A nanobody against a MerR family transcriptional regulator

The nanobody covers a mostly helical surface of a MerR family transcriptional regulator from Bacillota. An acidic helix end runs into a short loop, and beside it neighbouring helices offer a hydrophobic patch edged with polar residues. All structures and binding changes described here are computed, not measured.

The target sequence is MLRSEIQKETGLTRKAIEYYEDKGLINPQKSENGYRDYSIKDLEILKKVSIFRKLGMSISDIYQCISSGGDSLSSVLRKKQHQLDLDEKRKVILEMIVKGESNELINEKVSLLEMEETI

The starting nanobody is EVQLVESGGGLVQAGGSLRLFCAASGFTVSDYNIAWLRQAPGKRREWVALITRRGSLIYADSVKDRFTISRDNAKNTVSLQMNSLKPEDTAIYFCARYENLIADLWGQGTQVTVSS

Here is the predicted structure of the unmutated complex.
């Protein structure tokens, strides 16, 4: 596939596709005329990476999740789910502060959150 | 025979430096993404740094600004310069060849121990 076809299928800009190639997430072959030839595998990767990036994952986050045992992209999603769960708990703590809850209760919740972040 | 062999591990005091080497046989390192990973006792293997085919460098946040990955195409090696070492950097360090976001070849690992 040409880059223009990938852009149409993914909604990604040329700059975004070049960035992901530069970061090693896709590895297109060069055709006889020197243009990049994107595979169906490249297209699938770009679609998934686009979703992860929209969910706030960095390139480093994507590599970290994949390296956690050589697991599939489903393990990338599970790691992001854990981060979102932590963020939801942070929101609860912020709401406690806004409502004027005691510092003792707030500190207890912060301590529990810190324990969860280390696993 | 296609293989990766790590070297350069050892014992070092906190704040010190080490340089690890990953030597490739049976393939050209510049044709692949090559990464360093590490595994501390009782922990999951974590990704540390990667050099892409195109020469881009990507680092885990925990080692950014302290570690430098580089490639020597003439020697067919990838190296990891580790500065400002901390006890939490203690681990077995592996190099790996990546294809399509999957590591398909691993070295045996080299032990790095950072004493406080």
């Amino acid at each position: 596939m040409l880059r223009s076809e990938i852009q149409k299928e993914t909604g990604l800009t040329r700059k975004a596709i070049e960035y992901y190639e530069d970061k090693g997430l896709i590895n297109p072959q060069k055709s006889e005329n020197g243009y990049r030839d994107y595979s169906i595998k490249d297209l699938e990767i770009l679609k998934k990476v686009s979703i992860f990036r929209k969910l706030g994952m960095s390139i480093s986050d994507i590599y970290q999740c994949i390296s956690s045992g050589g697991d599939s992209l489903s393990s990338v999603l599970r790691k992001k789910q854990h981060q979102l769960d932590l963020d939801e708990k942070r929101k609860v703590i912020l709401e406690m502060i806004v409502k004027g809850e005691s510092n003792e209760l707030i500190n207890e919740k912060v301590s529990l959150l810190e324990m969860e972040e280390t696993i | 025979e296609v293989q990766l062999v790590e070297s350069g591990g050892g014992l070092v005091q906190a704040g010190g430096s080490l340089r690890l080497f990953c030597a490739a046989s049976g393939f050209t390192v510049s044709d692949y993404n090559i990464a360093w990973l590490r595994q501390a006792p009782g922990k999951r293997r974590e990704w540390v740094a990667l050099i892409t085919r195109r020469g881009s460098l990507i680092y885990a946040d925990s080692v950014k600004d302290r570690f430098t990955i580089s490639r020597d195409n003439a020697k067919n090696t990838v190296s990891l310069q580790m500065n400002s070492l901390k006890p939490e950097d203690t681990a077995i360090y592996f190099c790996a060849r990546y294809e399509n976001l999957i590591a398909d070849l691993w070295g045996q690992g080299t032990q790095v121990t950072v004493s406080s």

Numbering is sequential along each chain rather than by an antibody scheme. Every edit is to the binder, and each step is compared with the working design, the best so far.

We begin with L101F. The binder's Leu101, in CDR3, rests against the target's Leu25, Ile45, Tyr63 and Ile66. With this edit, predicted binding gets worse. The variant cannot be placed reliably, so its contacts are unknown, but a rigid ring may fit this patch less well than leucine does.

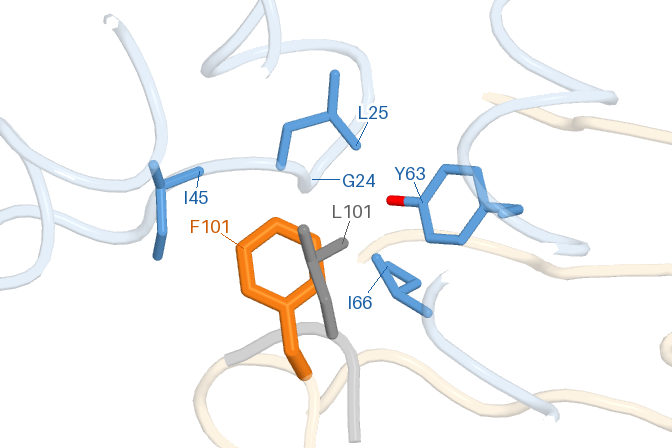
L101F is shown with target Gly24, Leu25, Ile45, Tyr63 and Ile66, with the old side chain gray, the new one orange and target residues blue. In every panel, a dashed line is a polar contact in that particular model; the text goes by what most predictions agree on, which may be fewer bonds.

S56K/Y59S changes CDR2, where Ser56 hydrogen bonds to the backbone and side chain of target Asp22, and Tyr59 only grazes target Ser60. The model places the pair far below the working design. No trustworthy pose emerges. Lysine might seem to suit an aspartate, but it probably cannot replace a short hydroxyl's hydrogen bonds; losing Tyr59 could also contribute.

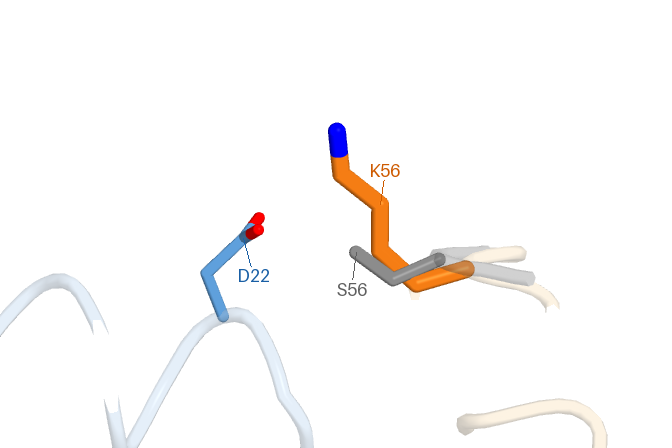
S56K is shown with target Asp22.

R53D/S56L replaces the same serine along with Arg53, which lies against target Asn27 and hydrogen bonds to it. These edits sharply reduce predicted binding. The pose is again uncertain. Leucine has no hydroxyl, and aspartate brings negative charge toward an acidic helix end, so either could be responsible.

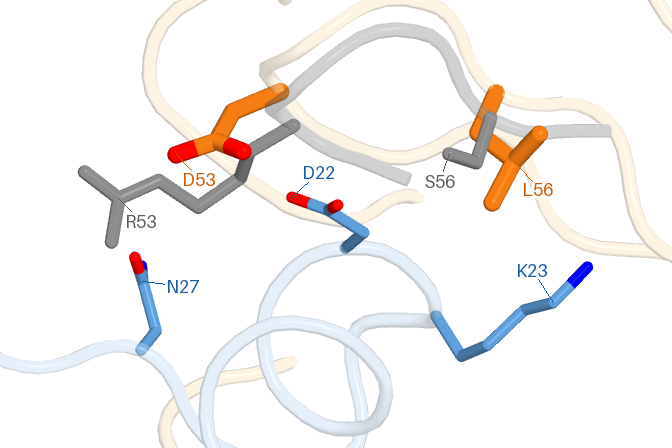
S56L and R53D are shown with target Asp22, Lys23 and Asn27.

S56T adds just a methyl group to the serine facing target Asp22. Here, expected binding stays about where it was. Thr56 keeps the hydrogen bonds, consistent with the hydroxyl being what matters. Elsewhere, binder Thr52 loses its bond to the Asp22 backbone, while framework Arg44 gains a salt bridge to target Asp71.

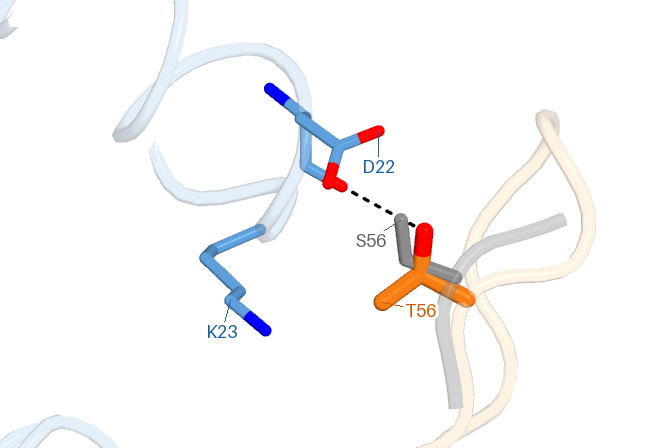
S56T is shown with target Asp22 and Lys23.

R54F removes a CDR2 arginine that forms salt bridges with target Glu21 and Asp22 but also sits near target Arg36. The prediction puts it roughly level with the working design. Phe54 lies against both acidic residues, and packing plus relief from the like charge may offset the lost salt bridges.

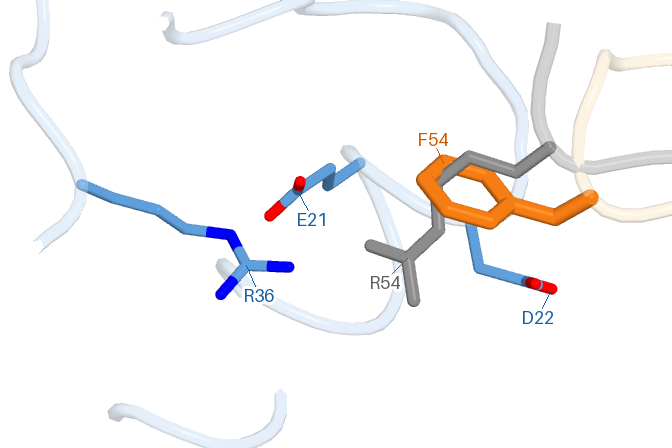
R54F is shown with target Glu21, Asp22 and Arg36.

L50Y/R53K alters two CDR2 residues: Leu50, which touches target Tyr63, and Arg53, the partner of target Asn27. The pair greatly weakens modelled binding. There is no dependable pose to inspect. Tyrosine may crowd Tyr63, or lysine may keep the charge without reproducing arginine's hydrogen bonding.

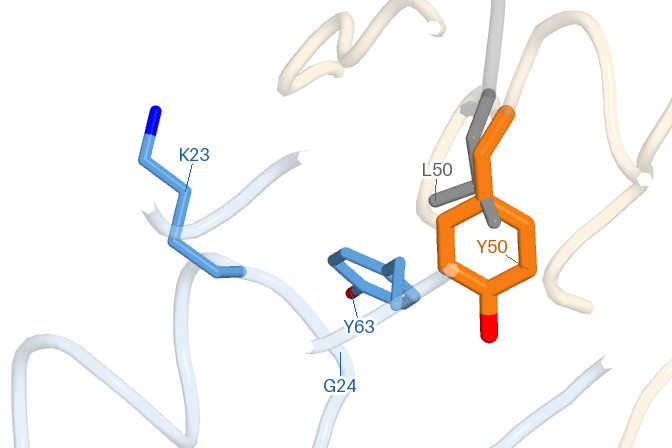
L50Y is shown with target Lys23, Gly24 and Tyr63.

T52S trims a methyl from Thr52, which hydrogen bonds to the backbone of target Asp22 and contacts Lys23 and Gly24. With this edit, predicted binding gets better. Ser52 keeps the hydrogen bond and the Lys23 contact but leaves Gly24. Binder Arg54 now packs against Asp22, Ser56 against Lys23, and Tyr98 hydrogen bonds to target Ser67. The smaller residue probably lets CDR2 settle more closely. T52S enters the working design.

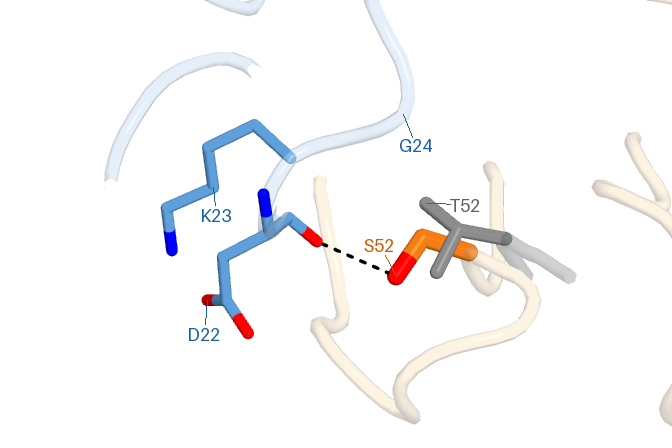
T52S is shown with target Asp22, Lys23 and Gly24.

E99K/N100H returns to CDR3. Glu99 has no lasting target contact, while Asn100 now touches target Ile26 and Ile45 and hydrogen bonds to the Asn27 backbone. The model rates the pair about even with the working design. Lys99 finds no steady partner, His100 leans on target Asn27 and Lys41, and Tyr98 loses its bond to Ser67. The contacts seem exchanged without net benefit.

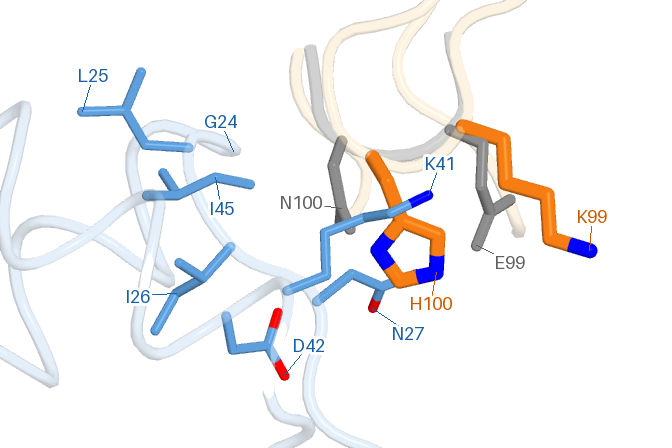
N100H and E99K are shown with target Gly24 through Asn27, Lys41, Asp42 and Ile45.

N100H is then tried alone, replacing the asparagine that contacts target Ile26, Asn27 and Ile45. It does not appreciably alter predicted binding. His100 touches those residues and Lys41, and hydrogen bonds to target Asp42. The loss of Tyr98's bond to Ser67 and of Arg53's packing against Asn27 may cancel the gain.

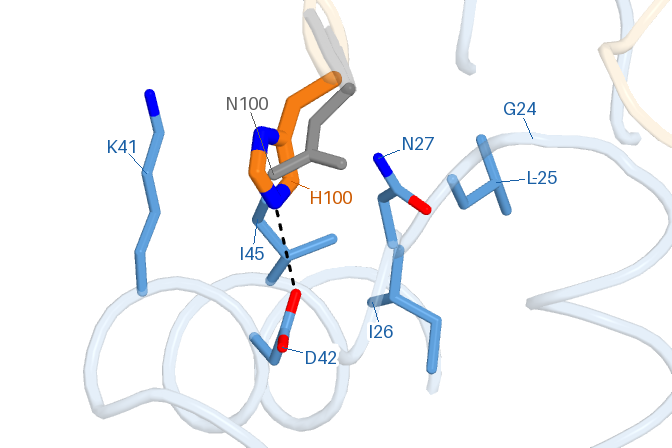
N100H is shown with target Gly24 through Asn27, Lys41, Asp42 and Ile45.

Y32N/N100H combines that replacement of Asn100 with an edit at Tyr32, a CDR1 residue with no persistent target contact. For this pair, computed binding improves. Asn32 also stays off the target, while His100 packs against Lys41 and Ile45 and hydrogen bonds to Asp42. More of CDR3 engages: Tyr98 with target Tyr63, Glu99 with Asn27 and Leu101 with Ile62. Since N100H alone was neutral, Y32N appears to matter, perhaps by letting CDR3 shift, though it may need the histidine. Both edits join T52S in the working design.

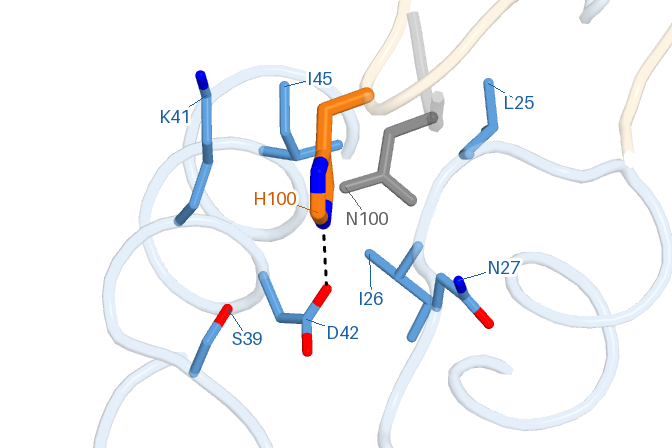
N100H is shown with target Leu25, Ile26, Asn27, Ser39, Lys41, Asp42 and Ile45.

N33L/Y98W replaces Asn33 in CDR1, which hydrogen bonds to the backbone of target Gly24, and Tyr98, which lies on target Tyr63. The prediction falls far below the working design. Leu33 still touches Gly24 but cannot make the bond, and Trp98 still meets Tyr63. Binder Arg54 loses its salt bridge to Glu21, and the Ser52 contact with Lys23 and Leu101 contact with Ile62 disappear. An unpartnered backbone group or the larger ring could be unsettling the fit.

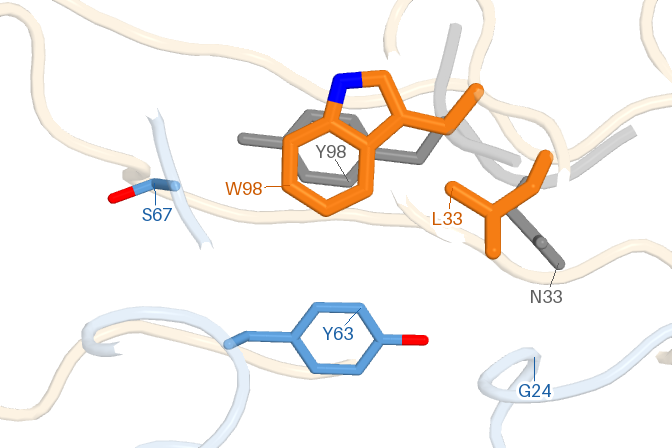
Y98W and N33L are shown with target Gly24, Tyr63 and Ser67.

H100F/L101F changes the histidine bonded to target Asp42 and the leucine in the hydrophobic patch. Together they greatly reduce expected binding. Phe100 packs against Asp42 and its neighbours without a hydrogen bond, Phe101 misses target Ile62, and Glu99 stops packing against Asn27. L101F was unfavorable alone in an earlier design, and a nonpolar ring against aspartate may add to the cost.

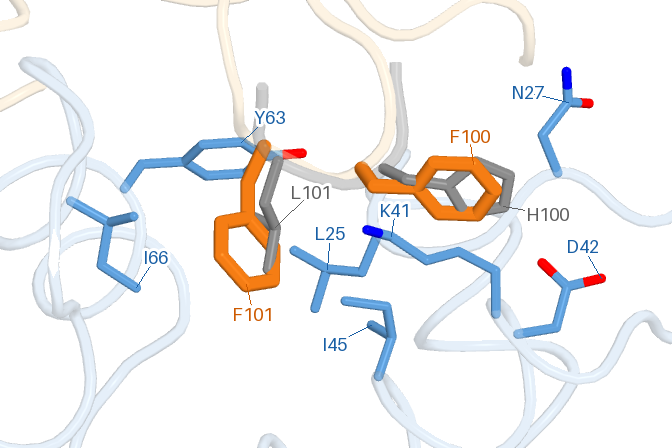
L101F and H100F are shown with target Leu25, Asn27, Lys41, Asp42, Ile45, Tyr63 and Ile66.

R54Y/H100Y replaces the arginine paired with target Glu21 and Asp22 and the histidine bonded to Asp42. This time, modelled binding stays essentially unchanged. Tyr54 packs against Glu21 and Asp22 and hydrogen bonds to Glu21, while Tyr100 hydrogen bonds to Asp42 and the Asn27 backbone. Both sites appear to accept a ring with a polar tip, although opposing effects could be hidden.

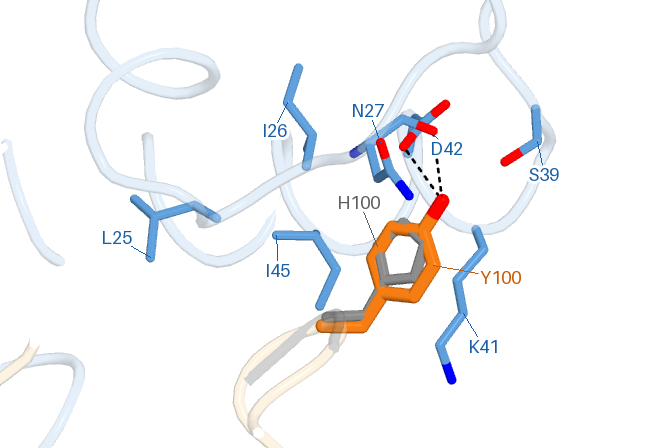
H100Y is shown with target Leu25, Ile26, Asn27, Ser39, Lys41, Asp42 and Ile45.

E99P removes a glutamate that now packs against target Asn27 and hydrogen bonds to it. The model places it below the working design. Pro99 only brushes Asn27, and the contacts of Tyr98 with target Tyr63 and Leu101 with Ile62 are lost. Besides giving up the bond, proline probably constrains CDR3 in a less suitable shape.

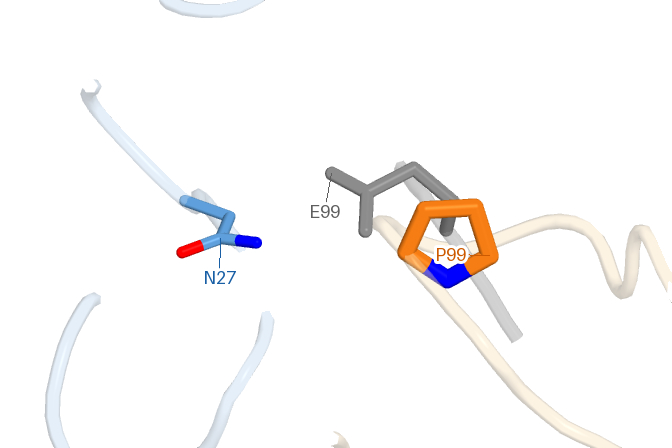
E99P is shown with target Asn27.

I58V shortens a CDR2 residue that touches target Lys23, Ile59, Ser60 and Tyr63. It makes no real difference to predicted binding. Val58 retains Ile59 and Ser60, suggesting that the reach to Lys23 and Tyr63 adds little.

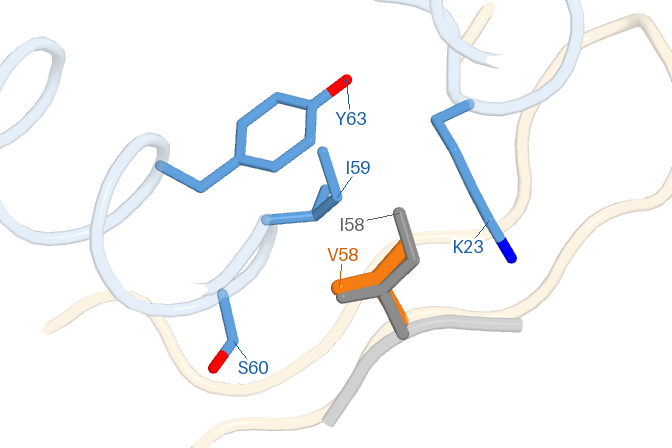
I58V is shown with target Lys23, Ile59, Ser60 and Tyr63.

S52L/R53I replaces the serine bonded to the target's Asp22 backbone and the arginine bonded to Asn27. With these edits, computed binding gets much worse. The complex cannot be modelled with confidence. Neither new side chain can hydrogen bond, and leucine may be too large where serine outdid threonine.

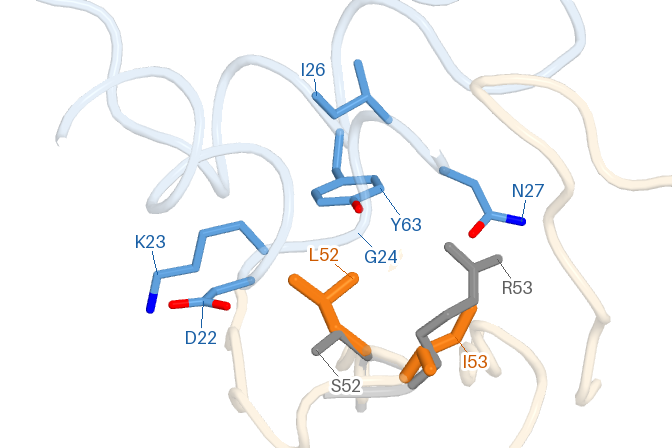
S52L and R53I, laid onto the earlier design's pose, are shown with target Asp22, Lys23, Gly24, Ile26, Asn27 and Tyr63.

S52Y/R54H changes that same serine and the arginine facing target Glu21 and Asp22. The prediction puts it far below the working design. No reliable pose is found. Position 54 has tolerated other rings, so bulk at 52 is the likelier cause, though the pair does not isolate it.

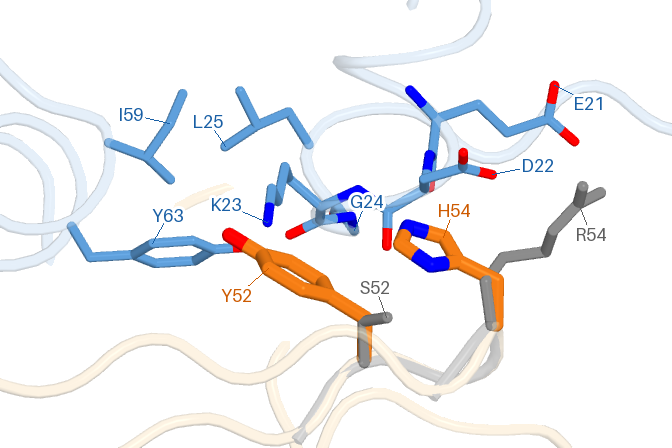
S52Y and R54H, laid onto the earlier design's pose, are shown with target Glu21 through Leu25, Ile59 and Tyr63.

The best design overall carries Y32N/T52S/N100H. It is predicted to bind far better than the starting nanobody, with moderate confidence in the modelled interface.

Its sequence is EVQLVESGGGLVQAGGSLRLFCAASGFTVSDNNIAWLRQAPGKRREWVALISRRGSLIYADSVKDRFTISRDNAKNTVSLQMNSLKPEDTAIYFCARYEHLIADLWGQGTQVTVSS

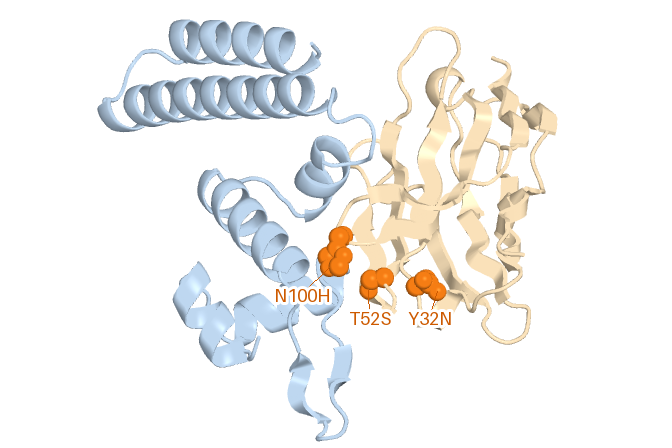
The final complex is shown with the target pale blue, the binder pale orange and side chains that differ from the start as orange spheres.

For this target, the predictions favor small hydroxyl residues against the Asp22 backbone: serine at binder position 52, and serine or threonine at 56. They favor leucine at 101 in the patch formed by target Leu25, Ile45, Ile62, Tyr63 and Ile66, while binder Trp47, Leu50 and Tyr98 also cover Tyr63. Asn33, Arg53 and Glu99 supply hydrogen bonds to the target's Gly24 and Asn27 loop and look worth keeping, although 33 and 53 were only changed in pairs. Position 100 suits a side chain that can both pack and hydrogen bond, with histidine favored alongside Asn32. Position 54 accepts aromatic rings, and 58 accepts valine. The predictions argue against phenylalanine at 101 and proline at 99 and, less directly, against bulk at 52 or 56 and nonpolar replacements for the hydrogen-bonding residues at 33, 53 and 100.